Designing a minibinder against a Fibrobacter DUF4145 domain-containing protein

The chemical problem at this site was to cover a largely helical surface where hydrophobic side chains lay among charges of both signs. A binder had to bury the greasy patches while giving nearby polar groups suitable partners. The target was a DUF4145 domain-containing protein from Fibrobacter, and the starting design was a 71-residue minibinder. Every structure described here, and every gain, loss or lack of change, was estimated by computation rather than measured.

Target sequence: MPKLINQKPSMAEKKRPLAEEKSKKGTSNGKLRHDLYAKLLQRIDSSIEQGFYLEAVTLEESFIADRLESYAYYKKLCGIKKNLGDLLRPLSTDPEFSKDLHSEIDSWRKNRNAVLHEMAKFDVGEEADWDEKYSKAKNVAEHGKKLLRKTDKEILRLRMKTSSLNSKESK

Starting binder: DDDDDDASKVAKTLRKIIRNFPLSPELTSFFSSYLSSTAKNNDDDDDDSIDAAINLFFSISRRFFREHFLS

Structure prediction before any mutation:
Amino acid sequence: MPKLINQKPSMAEKKRPLAEEKSKKGTSNGKLRHDLYAKLLQRIDSSIEQGFYLEAVTLEESFIADRLESYAYYKKLCGIKKNLGDLLRPLSTDPEFSKDLHSEIDSWRKNRNAVLHEMAKFDVGEEADWDEKYSKAKNVAEHGKKLLRKTDKEILRLRMKTSSLNSKESK
Amino acid sequence: DDDDDDASKVAKTLRKIIRNFPLSPELTSFFSSYLSSTAKNNDDDDDDSIDAAINLFFSISRRFFREHFLS
């Protein structure tokens, strides 16, 4: 976030109205993030409605990985990683990140991969098995949508906690 | 050339995944453009190629996400 995000007022001497400049930049950046998040959710909903479950899964994966990467980098847990599995490993060492959420993301990742493995081995002439595999993909997409929201909430909670601590320490 | 052969196996496996999983026309086009630049069709796959293809699939998906939802 640029300097124009109006953080809480500067805490150097006392709470002061840094919020005006921080809130302008934070409000503009926060509005942009909100708009992109809504666009993403609308696209995921549209993909699921049209039966493009793998597409929904890719969007869910991308958002979750992006949020986790940003948090892990901020906490200095790891550098940039290419995939979700590589991000989850250093996050397991962070006592503040929800263990239940970590486990749910890892389970979802494994289920997603299992579906992709089945489809990579699937021969085109096996139509009955295709419907079953597609039903599994739908379940992964629907679970990932809920998981995306849980991830967003957890990262927001953790960032707000850090921001509050920084304000107290800057006295 | 050995690296080229490995990349061709991975791209082939990824094409099979995309063939078996319908995507929207927009995303299908995005993947097809990438895969045309890697250029081989061979139906052989194995479990190591499948894992690499899954990783490549989500790597390309992250690129699509950044172009459409982060910029």

The binder presented the end of its first helix, the following loop, the start of its second helix and much of its third. A script chose the swaps, all in the binder, and each mutant was made from and compared with the best design so far, called the parent.

F58L/F65M was predicted to bind far worse. In the parent, binder Phe58 lay against target Val57, Thr58, Glu61, Arg112 and Leu116, while binder Phe65 met target Leu40, Ser62, Phe63 and Asp66. The mutant could not be placed reliably on the target. Both replacements were hydrophobic, which suggested that the broad shape of at least one ring mattered.

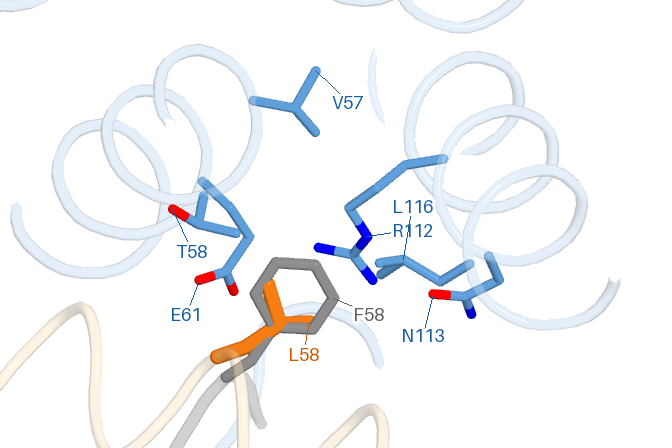
F58L near target Val57, Thr58, Glu61, Arg112 and Leu116, with the old side chain gray, the new one orange and target residues blue. These views use one predicted model apiece and draw its polar contacts as dashes; the text goes by what most predictions agree on, which may be fewer bonds.

With F21V/E26D/F58K/F69D, predicted binding was weaker. Binder Phe21 had reached target Leu54, Val115, Leu116, Met119, Tyr134 and Ala137, but valine reached only Leu54 and Met119. Binder Lys58 put a positive charge beside target Arg112. Binder Asp26 kept the salt bridge to target Arg43, and binder Asp69 traded a ring's packing for a salt bridge to target Lys39. The ion pairs apparently could not make up for the lost burial and added repulsion.

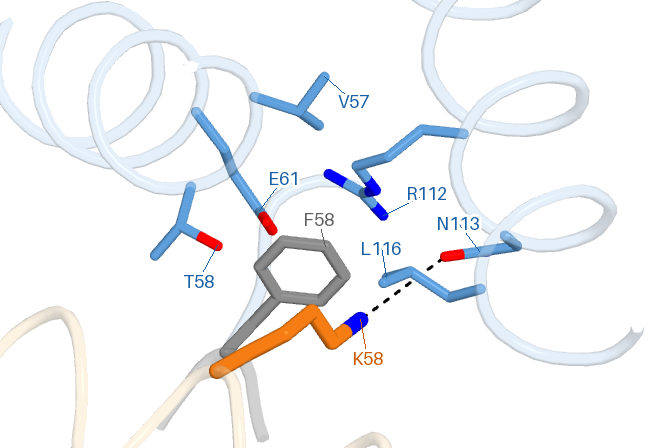
F58K with target Thr58, Glu61, Arg112 and Leu116.

The modelled interface deteriorated sharply with P22M/F64L. Binder Pro22 had rested against target Phe52, Trp130 and Tyr134. Methionine reached toward target Leu54, Met119 and Ala137, while its backbone hydrogen-bonded to target Tyr53, Leu54 and Glu55. Meanwhile binder Phe21 lost target Leu54 and Val115, so the new contacts may have come at its expense. Binder Leu64 also failed to keep phenylalanine's contact with target Leu59.

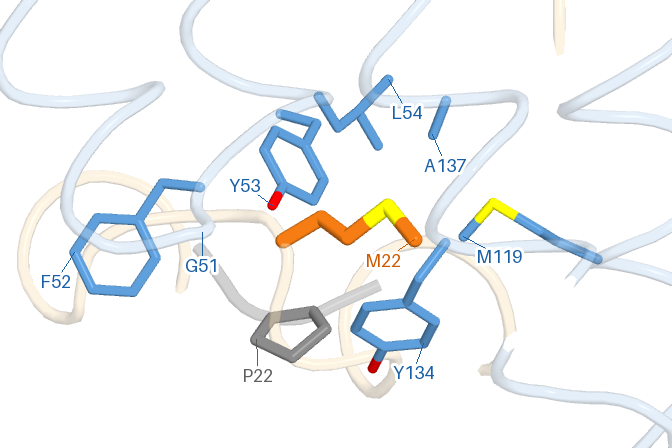
P22M among target Phe52, Tyr53, Leu54, Met119 and Tyr134.

F58R/R62S was expected to hurt a great deal. Binder Arg58 formed a salt bridge with target Glu61, but sat close to the like charge of target Arg112 and gave up the ring's hydrophobic contacts. Binder Arg62 had paired with target Glu69 and leaned on target Ser62 and Ala65, whereas serine scarcely reached the surface. The binder shifted, and its Leu23 and Phe64 lost their contacts too.

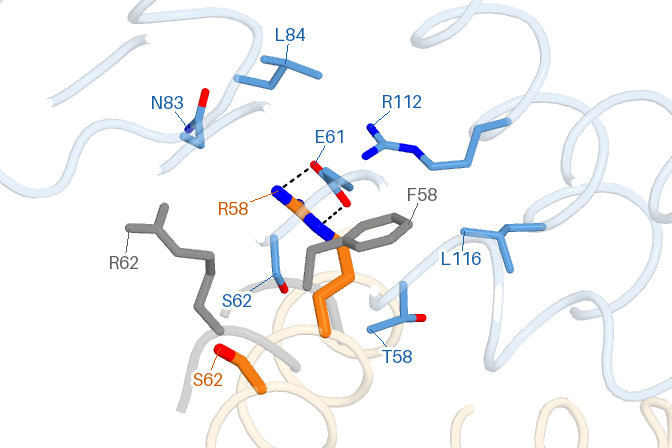
F58R and R62S with target Glu61, Ser62, Arg112 and Leu116.

Predicted binding was much weaker for K16Y/E26R/I50R/F58L, and no dependable complex emerged. The swaps removed the salt bridges from binder Lys16 to target Asp123 and from binder Glu26 to target Arg43, along with the Phe58 ring. Binder Ile50 had nestled against target His117, Ala120 and Lys121. In the parent's arrangement, both new arginines would probably have faced positive charges.

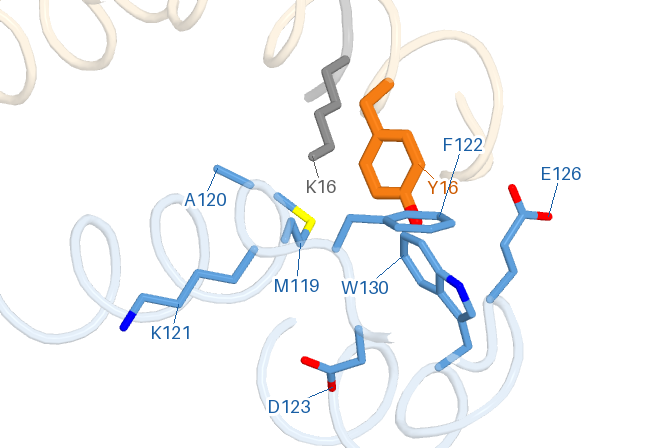
K16Y near target Ala120, Lys121, Phe122 and Asp123.

N20G/N55Q/F58Y/R62K was predicted to be very harmful. Binder Asn20 had hydrogen-bonded to the backbone of target Met119 and Phe122, and glycine kept only the main-chain bond to target Trp130. Binder Tyr58 hydrogen-bonded to target Arg112 and still touched Leu116, but left Val57, Thr58 and Glu61, perhaps because the hydroxyl repositioned the ring. Binder Lys62 paired with target Glu61 instead of Glu69, and binder Gln55 lost asparagine's faint contact with target Asn83.

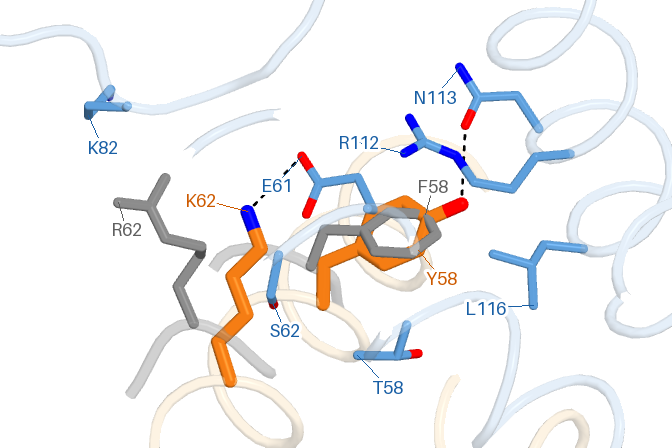
F58Y and R62K with target Thr58, Glu61, Ser62, Arg112 and Leu116.

For F57N/F69L, the modelled interface deteriorated greatly. Binder Phe57 had covered target Leu54 and Thr58, which the small, polar asparagine merely grazed. Binder Phe69 had spanned target Lys39, Leu40, Arg43 and Leu59, but leucine packed only against Leu40, with a backbone hydrogen bond to Lys39. Thinner hydrophobic cover at both spots was a plausible cause.

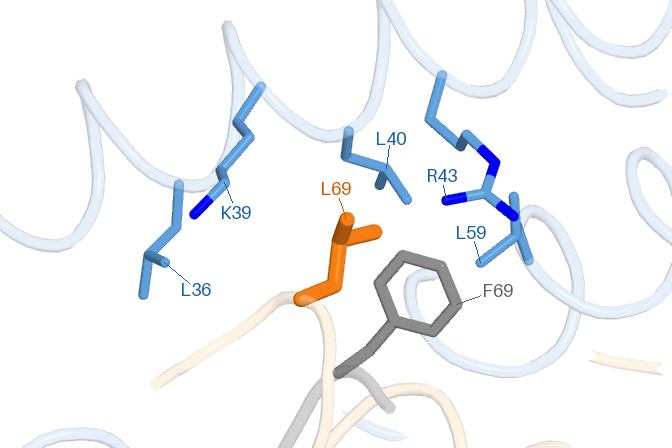
F69L beside target Lys39, Leu40, Arg43 and Leu59.

K16P/F21R/F58L/F65T was predicted to bind much worse, and its position on the target remained uncertain. The binder lost three well-packed rings and the Lys16 salt bridge at once. Proline tends to disrupt a helix, and arginine would be costly to bury near target Leu54 and Met119, but the effects could not be separated.

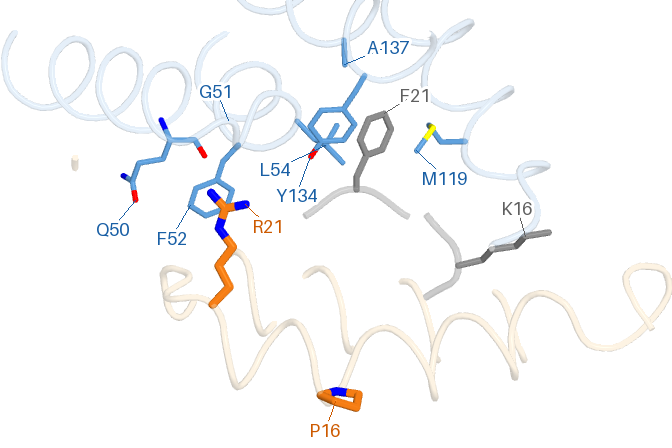
F21R and K16P, overlaid on the parent's pose, with target Phe52, Leu54, Met119 and Tyr134.

P22W/I50S/F65V/L70R was expected to hurt severely, and gave no trustworthy binding geometry. Tryptophan may have crowded the binder loop beside target Trp130 and Tyr134, while serine and valine offered less surface than the Ile50 and Phe65 they replaced. Binder Leu70 had only brushed target Leu36 and Asp66, so it had little contact to lose.

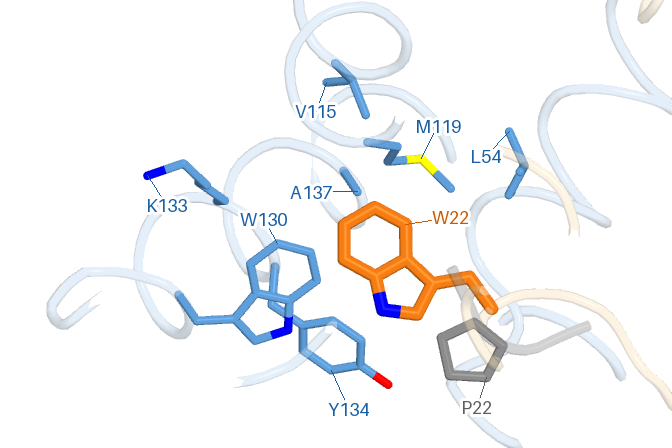
P22W near target Leu54, Met119, Trp130 and Tyr134.

Predicted binding was weaker with N20I/R62Y. Binder Ile20 still touched target Met119, but its side chain could not reproduce asparagine's hydrogen bonds to the target backbone. Binder Tyr62 stayed against target Ser62 without arginine's salt bridge to target Glu69. Each swap thus removed a polar interaction, and either could have been responsible.

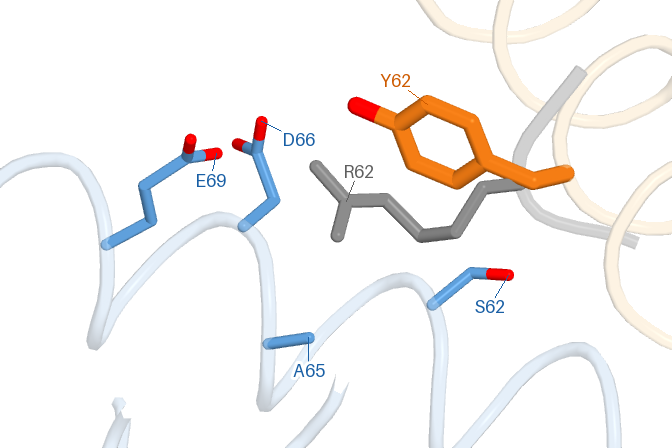
R62Y with target Ser62, Ala65, Asp66 and Glu69.

L27M/F57L was predicted to bind better, and became the parent. Binder Met27 lay against target Glu55, as leucine had. Binder Leu57 kept the ring's contacts with target Leu54 and Thr58 and added target Leu116. A branched hydrocarbon may have fitted this space more snugly, though neither swap was tried alone.

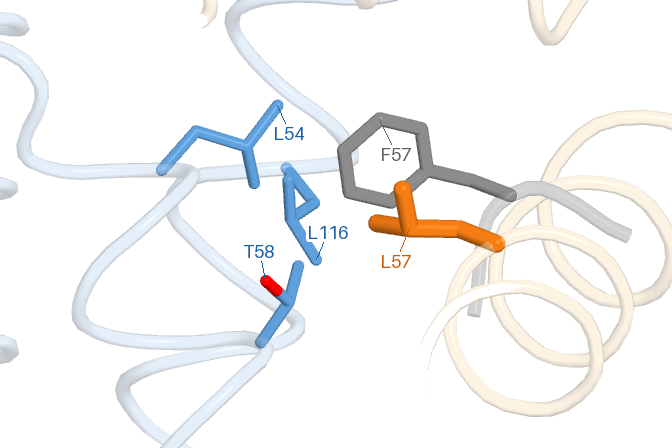
F57L with target Leu54, Thr58 and Leu116.

Made on this new parent, N20D/L57D was predicted to be harmful. Binder Asp20 lost the hydrogen bonds to the backbone of target Met119 and Phe122 and sat near target Asp123. Binder Asp57 gave up leucine's packing and approached target Glu61, while neighboring binder Phe58 lost target Val57, Thr58 and Arg112. Placing two acids beside target acids probably outweighed the new contacts, which included a backbone hydrogen bond to target Tyr134.

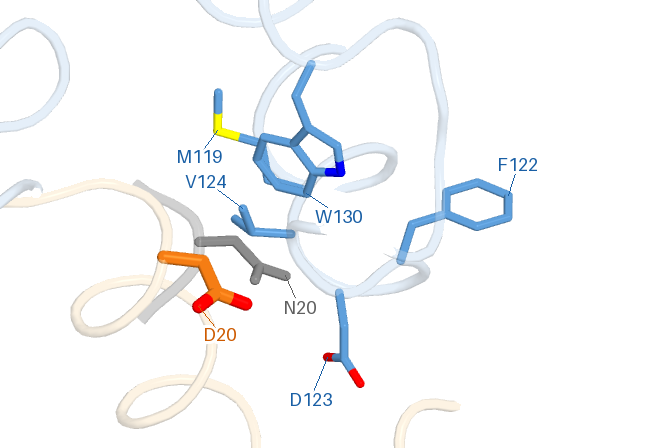
N20D near target Met119, Phe122, Asp123 and Trp130.

I17R/F21W/F65S/L70F was predicted to bind far worse, with no convincing placement on the target. Binder Ile17 had touched target Ala120, and binder Leu70 had hardly touched anything. Tryptophan may have been too large for the pocket that held binder Phe21, but the loss of the binder's Phe65 ring was an equally plausible explanation.

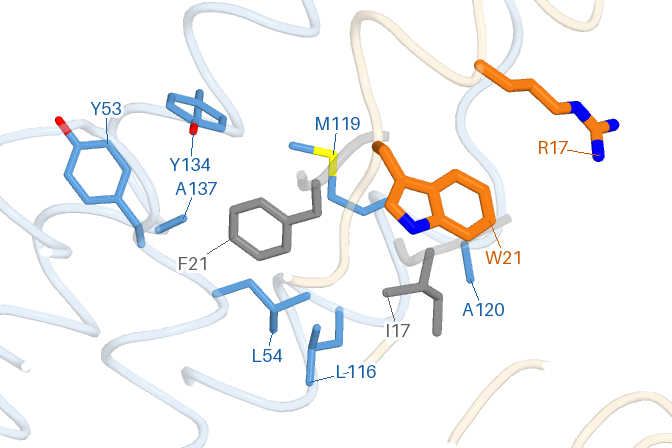
F21W and I17R, overlaid on the parent's pose, with target Leu54, Leu116, Met119, Ala120 and Tyr134.

With I17K/E26Q/D51H/R66V, the modelled interface deteriorated substantially. Binder Lys17 kept the contact with target Ala120 and added a hydrogen bond to its backbone, but binder Lys16 lost both Ala120 and its salt bridge to target Asp123. Binder Gln26 reduced the salt bridge with target Arg43 to a hydrogen bond, and binder His51 lost aspartate's hydrogen bond to target His117. Neither residue at binder position 66 made a lasting contact. Several small polar losses probably added up.

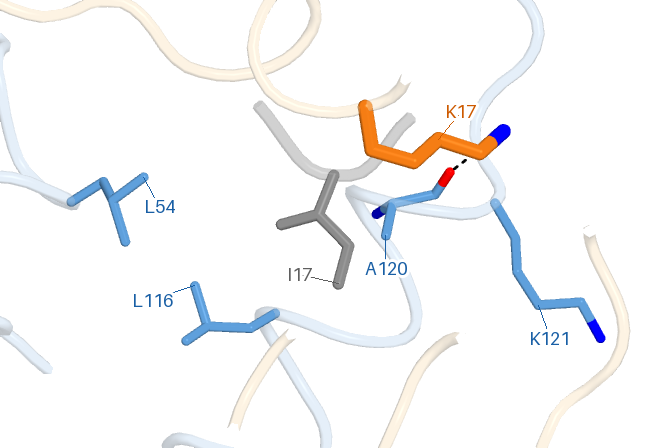
I17K with target Leu116, Ala120 and Lys121.

N20R/P22K/N55D/S61G was expected to help, and replaced the parent. Binder Arg20 preserved the hydrogen bonds to the backbone of target Met119 and Phe122 and also leaned on Met119. Where proline had only skimmed target Phe52 and Tyr134 in the parent, binder Lys22 lay against both and made a backbone hydrogen bond to Tyr134. Binder Asp55 turned a glancing contact with target Asn83 into a hydrogen bond. Binder Gly61 lost serine's interactions with target Thr58 but kept a backbone bond to target Ser62. The gains seemingly outweighed the losses, although no single swap could be credited.

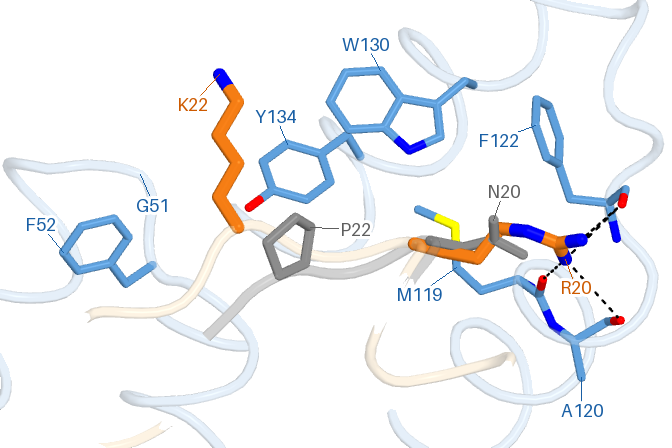
N20R and P22K with target Phe52, Met119, Phe122, Trp130 and Tyr134.

That mutant was the best design overall, carrying N20R/P22K/L27M/N55D/F57L/S61G. It was predicted to bind far better than the starting design, and its interface was modelled with confidence.

Final binder: DDDDDDASKVAKTLRKIIRRFKLSPEMTSFFSSYLSSTAKNNDDDDDDSIDAAIDLLFSIGRRFFREHFLS

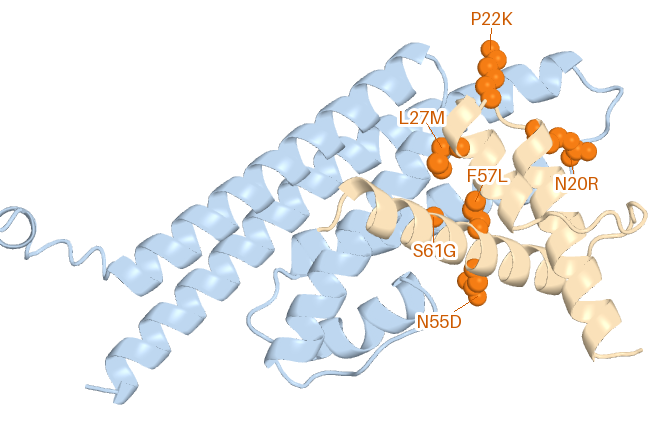
The final complex, with the target pale blue, the binder pale orange and side chains that differ from the start as orange spheres.

The predictions favored a hydrophobic core of binder phenylalanines: Phe21 against target Leu54, Leu116, Met119 and Tyr134, Phe58 between target Thr58 and Arg112, Phe65 by target Leu40 and Phe63, and Phe64 and Phe69 over target Leu59. Every mutant that replaced one of these rings fared worse, although always alongside other swaps. At binder position 57, the favored design had leucine, and mutants with polar residues there lost ground.

Around that core, the predictions favored a donor at binder position 20, arginine or asparagine, that could reach the backbone of target Met119 and Phe122, and lysine at position 22 over methionine or tryptophan. They also favored keeping binder Glu26 paired with target Arg43 and binder Arg62 with target Glu69, with binder Asp51 and Asp55 hydrogen-bonded to target His117 and Asn83. They disfavored positive charge beside target Arg112, acids at binder positions 20 and 57 near target Asp123 and Glu61, and trading a well-packed ring for a salt bridge.